How does a binder grip a surface where greasy side chains, charged groups and exposed backbone lie side by side? This site on a cytidine deaminase from Lactobacillales poses that problem across a helix, strands and several loops. Covering nonpolar surface is generally favorable, but any polar group buried along the way loses its water and needs a new partner.

Target sequence: MIETQKLFESIVALVEDHYPTGWGGAAGVLLEDGTILTSISPEFENIGVNVCMETGAYLEAARLKTSITHTLCLVRDNEHAPFKVLTPCGICQERLLFWGPDVLCAITTSNSPVEYVSLRELTPHHWLNAYTD

The binder is a nanobody, which starts as: QVQLQESGGGLVQPGGSLRLSCAASGLDLDDYWLSWYRQAPGKERELVATTFPSGKYTQYADSVKGRFTISRDNAKNTVSLQMNSLKPEDTAVYYCNLNNPDYVPAENYWGQGTQVTVSS

Co-folded model of the target and the binder:
């Protein structure tokens, strides 16, 4: 069945539940065993301590010792607006490399409603490339 | 061989309606995200409407919400776009798109496009 559709639906459901009106956003990861983990970022008073919406999900993946295959981040401007895909920020890209350069990340694009690109493609000149044989 | 054929474009007066259709051959629509995109001269292609394989999620660009309706007919293997209350700014080439990101490489198919012109 369509696993990435289930990931998308799970994140939409979380946004609708947690942010029924106004701006909303959530992220999630799909694990190798088909498990879906989703998370939000709290609205901290000090914006300098904000974390990416993916953070809760990939930290739980690390606890479960199960590999991440896909990550997806969705936001909307309000309850009437379409969802937008946000490419993982540089910090999250760096952290997601823990699960390897073949992790598929949903990217911001006008070419399809959802498109996945590997971390390898997002970080083609990453310093770790100096150590690949 | 997968082919997508759009039809239903044409010239229409402001406030009029058109129904675009996209017939797919070489695959079943059941497992695809179905979308309509449009591209006006000198502008980037933009998403107009999209719907899940399951139908549980459907979204529209803000500029068309309430006026356009995407629908699928899996028995006829077609996706349609009903366009009501057309405005001159809806003038564009409209493309249907089938997408399944679960495959590696992802399957992403485009039609040839159909022209919609809204003019007095």
């Amino acid at each position: 069945m369509i696993e990435t559709q289930k990931l998308f639906e799970s994140i939409v459901a979380l946004v609708e539940d947690h942010y029924p009106t106004g701006w909303g956003g959530a992220a999630g990861v799909l694990l190798e065993d088909g498990t879906i983990l989703t998370s939000i970022s709290p609205e901290f008073e000090n914006i300098g301590v904000n974390v990416c919406m993916e953070t809760g999900a990939y930290l739980e993946a690390a606890r479960l010792k199960t590999s991440i295959t896909h990550t997806l981040c969705l936001v909307r401007d309000n309850e009437h607006a379409p969802f937008k895909v946000l490419t993982p920020c540089g910090i999250c890209q760096e952290r997601l490399l823990f699960w390897g350069p073949d992790v598929l990340c949903a990217i911001t694009t006008s070419n399809s409603p959802v498109e996945y690109v590997s971390l390898r493609e997002l970080t083609p000149h990453h310093w770790l490339n100096a150590y690949t044989d | 061989q997968v082919q997508l054929q759009e039809s239903g474009g044409g010239l229409v007066q402001p406030g009029g309606s058109l129904r675009l259709s996209c017939a797919a051959s070489g695959l079943d629509l059941d497992d695809y995200w179905l979308s309509w995109y449009r591209q006006a001269p000198g502008k980037e292609r933009e998403l107009v409407a999209t719907t899940f394989p399951s139908g549980k999620y459907t979204q529209y660009a803000d500029s068309v919400k309430g006026r356009f309706t995407i629908s699928r007919d899996n028995a006829k293997n077609t996706v349609s776009l009903q366009m009501n209350s057309l405005k001159p700014e809806d003038t564009a080439v409209y493309y249907c798109n089938l997408n399944n990101p679960d495959y590696v490489p992802a399957e992403n198919y485009w039609g040839q496009g159909t022209q919609v012109t809204v003019s007095s």

Every structure and every shift in binding here comes from computation, and none is confirmed by experiment. Numbering runs sequentially along each chain, without an antibody scheme. Each design is compared with the parent, meaning the best design so far, and all swaps are in the binder.

## Design 1: Phe52Met + Ser54Arg + Pro101Ile

In CDR2, Phe52 rests against the target helix at Gln5, Phe8 and Glu9, while Ser54 hydrogen-bonds to the same Gln5 and Glu9. In CDR3, Pro101 lies against target Tyr116. With these swaps installed, the nanobody is predicted to prove a far inferior binder.

No reliable bound arrangement emerges, so there are no new contacts to read, and no single swap can take the blame.

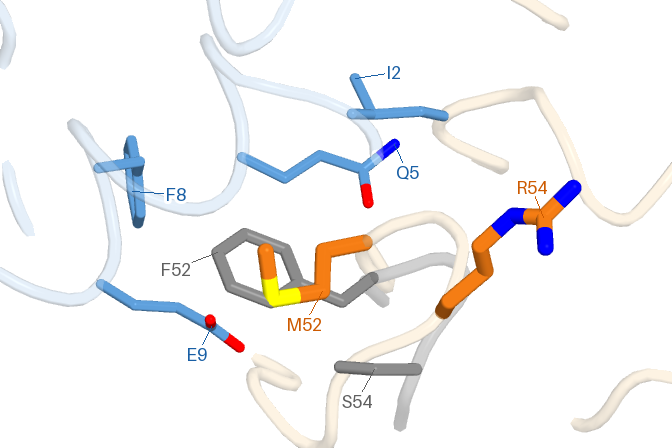
Phe52Met and Ser54Arg near target Gln5, Phe8 and Glu9, with old side chains gray, new ones orange and target residues blue. Only one of the repeated predictions is pictured each time, with dashes for its possible hydrogen bonds; the text counts only contacts that most of the models share.

## Design 2: Asn108Ser

Asn108, in CDR3, only grazes the target loop at Asn111 and Ser112. If we introduce serine, what we expect to see is steady binding.

The shorter side chain makes no lasting contact, and probably there is little to lose. The parent stays.

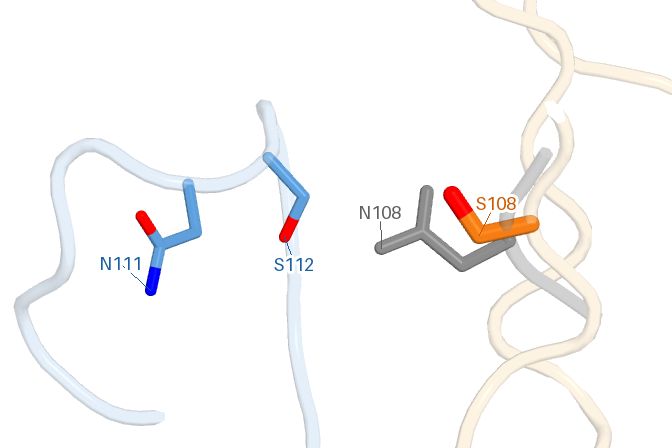
Asn108Ser beside target Asn111 and Ser112.

## Design 3: Pro101Tyr

The compact proline against target Tyr116 becomes a large aromatic residue. By prediction, Pro101Tyr is likely a major setback.

The complex cannot be modelled with confidence. The ring may be too bulky for this spot, though without a dependable structure that remains a guess.

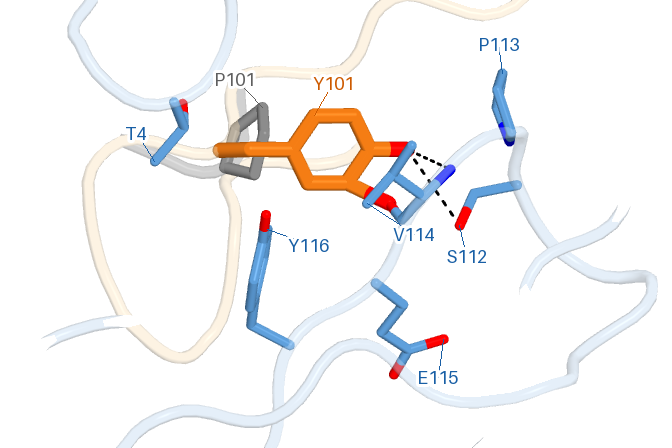
Pro101Tyr with target Thr4 and the stretch from Ser112 to Tyr116.

## Design 4: Asn108His

The asparagine skimming target Asn111 and Ser112 now becomes histidine. So here's the deal with this variant: it is predicted to bind the target better.

His108 lies against target Asn111 and hydrogen-bonds to Ser112 and Glu115, while binder Asn97, Asn99 and Trp110 gain hydrogen bonds to the same loop. Imidazole can both donate and accept, and it plausibly reaches partners that asparagine and serine cannot. This design becomes the parent.

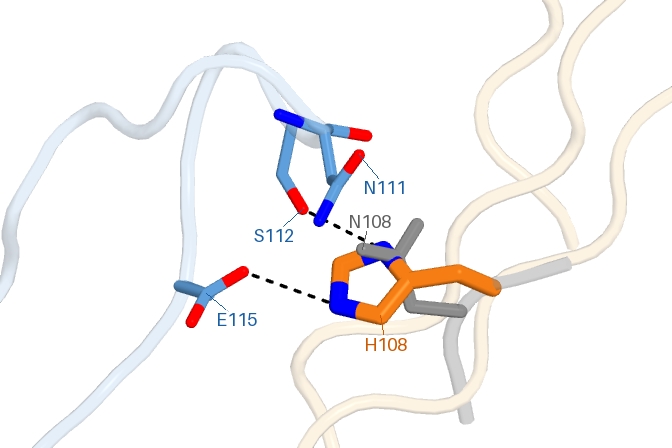
Asn108His with target Asn111, Ser112 and Glu115.

## Design 5: Gln59Glu

Gln59, in CDR2, touches target Pro82 and hydrogen-bonds to the backbone of Phe83. Gln59Glu probably impairs binding, according to the prediction.

Glutamate keeps the Pro82 contact but loses the hydrogen bond, and some contacts with target Asn111 and Ser112 also disappear. An amide can donate to a backbone carbonyl and a carboxylate cannot, which may explain why matching the shape is insufficient.

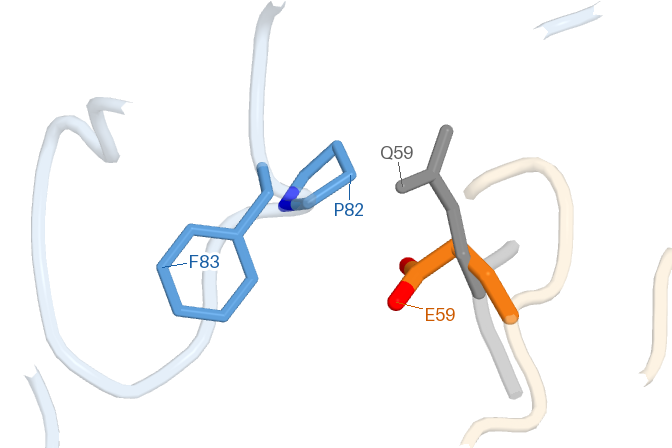
Gln59Glu beside target Pro82 and Phe83.

## Design 6: Pro53Tyr

Pro53, in CDR2, sits against target Gln5. With Pro53Tyr installed, the nanobody is expected to prove an inferior binder.

Tyrosine reaches target Ile2 as well as Gln5, and its backbone hydrogen-bonds to Gln5. However, the neighboring Phe52 loses touch with target Glu9, and contacts with target Asn111 and Ser112 drop away. Two adjacent aromatic rings may be competing for room along the helix.

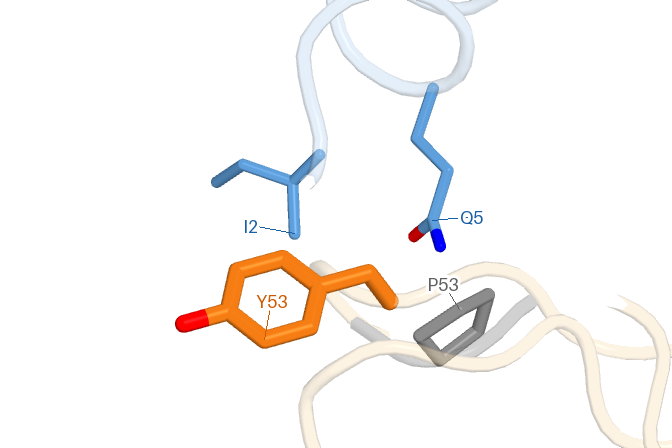
Pro53Tyr with target Ile2 and Gln5.

## Design 7: Asn99Arg + Pro101Tyr + Val104Thr

All three positions are in CDR3. Asn99 hydrogen-bonds to target Ser112 and the Val114 backbone, Pro101 meets target Tyr116, and Val104 meets target Leu104. If we introduce these swaps, what we expect to see is much looser binding.

Tyr101 makes broad contact, including target Thr4 and Val114 through Tyr116. Yet Arg99 keeps only the Ser112 bond, Thr104 scarcely reaches target Leu104, and binder Trp33 leaves target Pro113. Tyrosine may gain its contacts by displacing others, consistent with design 3, although the effects cannot be separated here.

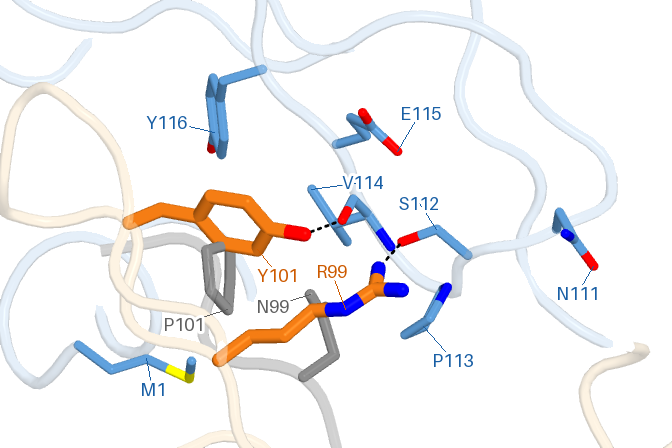
Pro101Tyr and Asn99Arg along target Asn111 to Tyr116.

## Design 8: Ser35Arg

Ser35, in CDR1, makes only glancing contact with target Pro113. Ser35Arg is likely a setback for predicted binding.

Arginine presses on Pro113 and hydrogen-bonds to target Ser112, but the whole binder shifts, and its Tyr57 and Gln59 lose their hold on target Phe83. The long side chain apparently fits only by moving the rest of the interface.

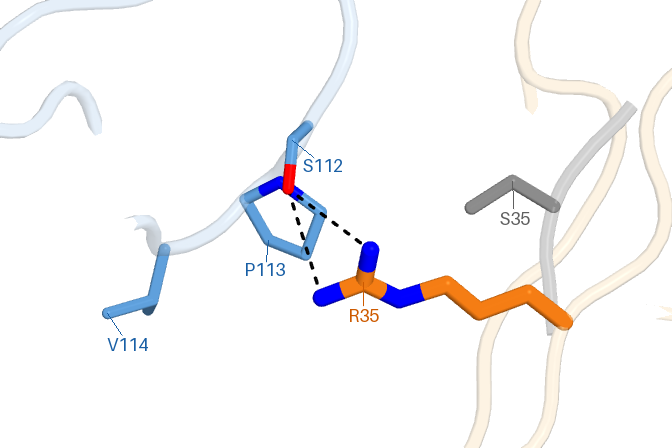
Ser35Arg near target Ser112, Pro113 and Val114.

## Design 9: Gln59Leu

We return to the glutamine that touches target Pro82 and bonds to the Phe83 backbone. Here's the deal with the leucine variant: it binds the target worse in the prediction.

Like glutamate, leucine keeps the packing and loses the hydrogen bond. Two chemically different replacements giving the same result suggest that the amide is useful in this parent.

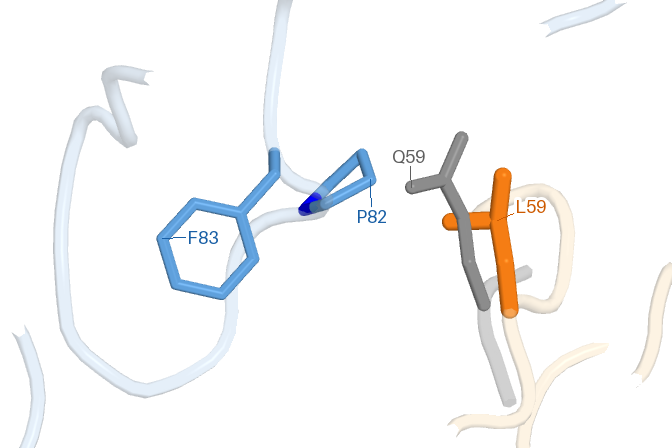
Gln59Leu beside target Pro82 and Phe83.

## Design 10: Val104Ala

Binder Val104 forms a nonpolar contact with target Leu104. Trimming it to alanine probably impairs binding, as modelled.

Alanine still touches the leucine, but presumably buries less of it. Farther away, binder Gln59 and Lys65 lose hydrogen bonds to the target backbone, so the cost may not be purely local.

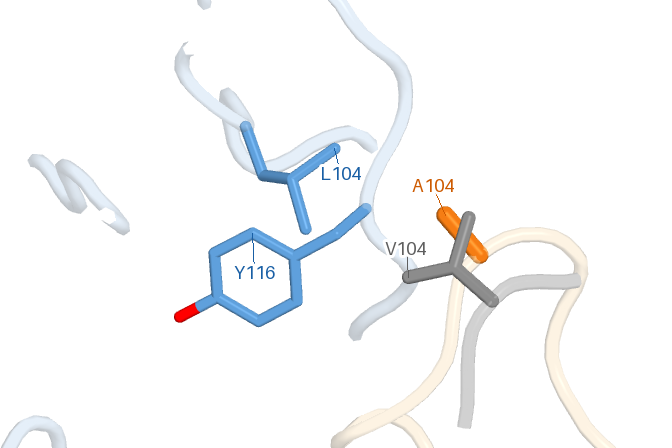
Val104Ala with target Leu104 and Tyr116.

## Design 11: Phe52Asn

In the current parent, Phe52 lies against target Phe8 and Glu9. With Phe52Asn installed, the nanobody is predicted to prove a superior binder.

Asn52 hydrogen-bonds to Glu9, and binder Thr50 settles against target Pro113. A carboxylate probably prefers an amide donor to a nonpolar ring that screens it from water. The gain comes even though binder Gln59, Asn97 and Trp110 lose hydrogen bonds, so those bonds are not indispensable. The new parent carries Phe52Asn + Asn108His.

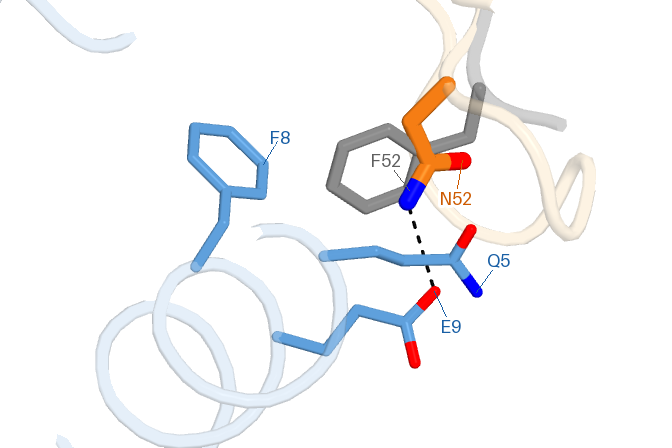
Phe52Asn with target Gln5, Phe8 and Glu9.

## Design 12: Tyr103Gly

Tyr103, in CDR3, has no persistent contact with the target. If we introduce glycine, what we expect to see is looser binding.

Gly103 brushes target Tyr116, and its neighbor Asp102 loses a hydrogen bond to the backbone of target Thr4. Direct contacts explain little here. Glycine may make the loop more flexible and therefore costlier to hold in its bound shape.

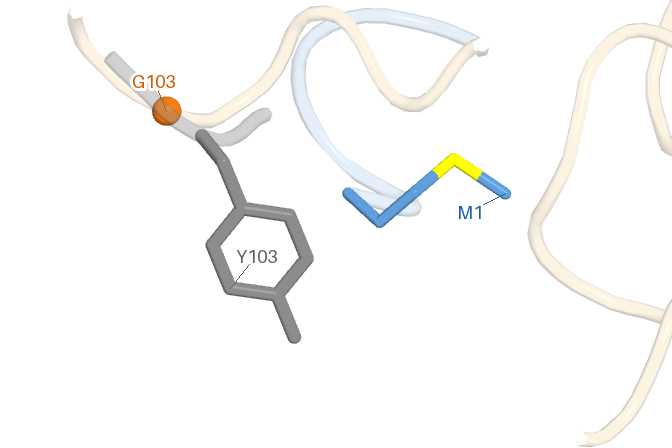
Tyr103Gly with target Met1.

## Design 13: Pro53Tyr + Pro101Asp + His108Asn

Pro53 touches target Gln5, Pro101 touches target Tyr116, and His108 hydrogen-bonds to target Glu115 and the Asn111 backbone. This combination is likely an improvement in predicted binding.

Tyr53 spans target Ile2, Gln5 and Glu9, hydrogen-bonding to Glu9 and, through its backbone, to Gln5. Asp101 fits against target Thr4 and Tyr116, with its backbone bonded to target His70. Binder Asp31 gains bonds to target Met1 and Gln5, while the restored Asn108 makes no stable contact.

The grip seems to move toward the target's N-terminus. No one swap can claim the gain, but the contrast with design 6 suggests that a smaller residue at 52 may leave room for Tyr53. This design becomes the parent.

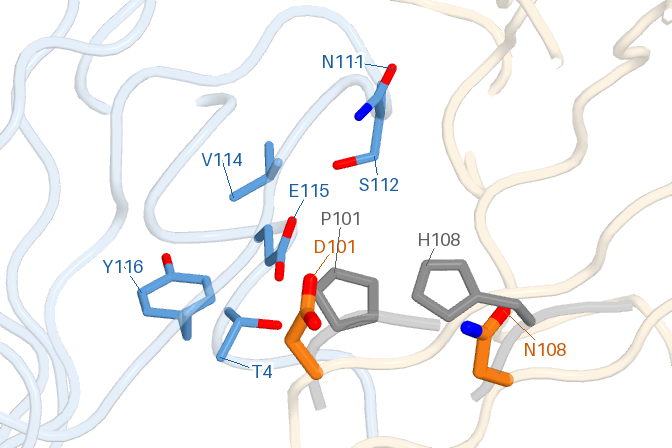
Pro101Asp and His108Asn with target Thr4, Asn111, Glu115 and Tyr116.

## Design 14: Lys56His

Lys56, in CDR2, lies just within reach of target Glu9. So here's the deal with Lys56His: its computed binding is about the same.

Histidine makes equally faint contact, suggesting that a nearby positive charge adds little unless it is closely paired. The parent keeps lysine.

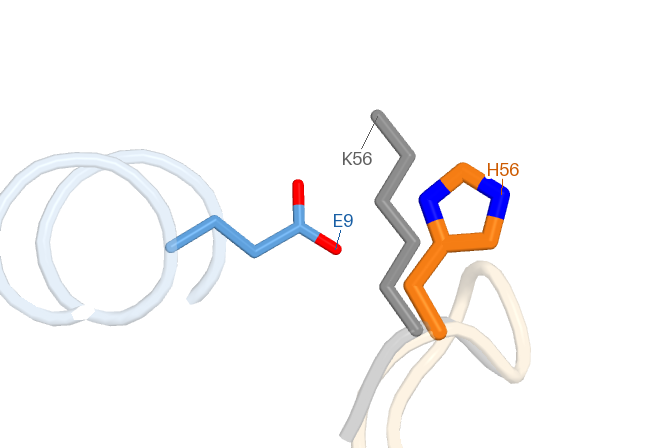
Lys56His near target Glu9.

## Design 15: Asn52Tyr + Tyr53Pro + Asp101Glu

Asn52 bonds to target Glu9, Tyr53 covers target Ile2, Gln5 and Glu9, and Asp101 contacts target Thr4, His70 and Tyr116. Together, these swaps probably impair binding, and the predicted loss is large.

Tyr52 lies along the helix without the Glu9 hydrogen bond, Pro53 touches only Gln5, and binder Asp31 loses its N-terminal contacts. Glu101 keeps the same partners as aspartate. That points toward CDR2 as the cause, without clearing the longer acid.

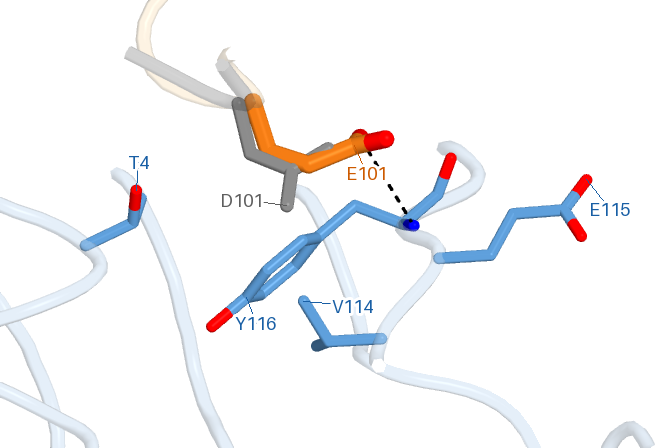
Asp101Glu with target Thr4, Val114, Glu115 and Tyr116.

## Design 16: Tyr53Gln

Now only Tyr53 changes, the residue spanning target Ile2, Gln5 and Glu9. With glutamine installed, the nanobody is expected to prove a far inferior binder.

Gln53 retains only the packing against Gln5, and binder Asp31 and Trp33 lose contacts nearby. A new salt bridge from binder Lys56 to target Glu9 does not compensate. This swap isolates the value of tyrosine in this parent, where its broad ring and hydroxyl likely help seat the surrounding residues.

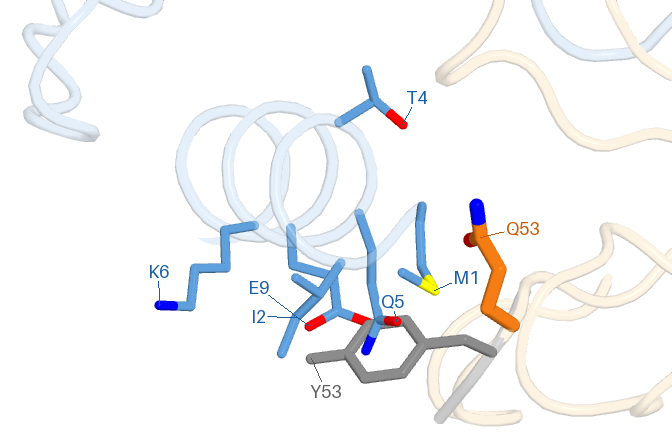
Tyr53Gln with target residues including Ile2, Gln5 and Glu9.

## What the target wants

The best design overall is design 13, which differs from the start by Phe52Asn + Pro53Tyr + Pro101Asp. It is predicted to bind far better than the starting nanobody, with a confidently modelled interface.

Final sequence: QVQLQESGGGLVQPGGSLRLSCAASGLDLDDYWLSWYRQAPGKERELVATTNYSGKYTQYADSVKGRFTISRDNAKNTVSLQMNSLKPEDTAVYYCNLNNDDYVPAENYWGQGTQVTVSS

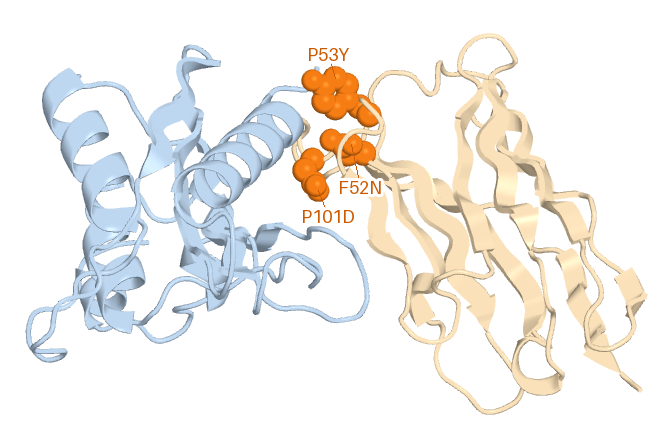
The final complex, with the target pale blue, the binder pale orange and the side chains that differ from the start as orange spheres.

The predictions favor a close grip on the target's N-terminus and first helix. In CDR2, that means small hydrogen-bond donors, Asn52 and Ser54, facing target Glu9, with an aromatic donor, Tyr53, between them. Context matters, since the same tyrosine is unfavorable in an earlier parent carrying Phe52. Binder Asp31, Asn100 and Asp102 add hydrogen bonds to the target's N-terminal backbone, and a compact Asp101 suits the space by target Thr4 and Tyr116.

Aromatic packing supports this polar network, with binder Trp33 against target Phe8, Pro113 and Val114, and binder Tyr57 against target Phe8 and Phe83. Earlier parents also favor keeping the binder's Gln59 amide, Tyr103 and nonpolar Val104. Histidine at 108 helps as a single swap, though the best design does without it.

The predictions argue against a bulky ring at 101, arginine at 35, glycine at 103, and giving up Tyr53 once its neighbors suit it. Above all, they favor side chains that fit the interface as a whole, because a residue can gain contacts of its own while the design loses ground.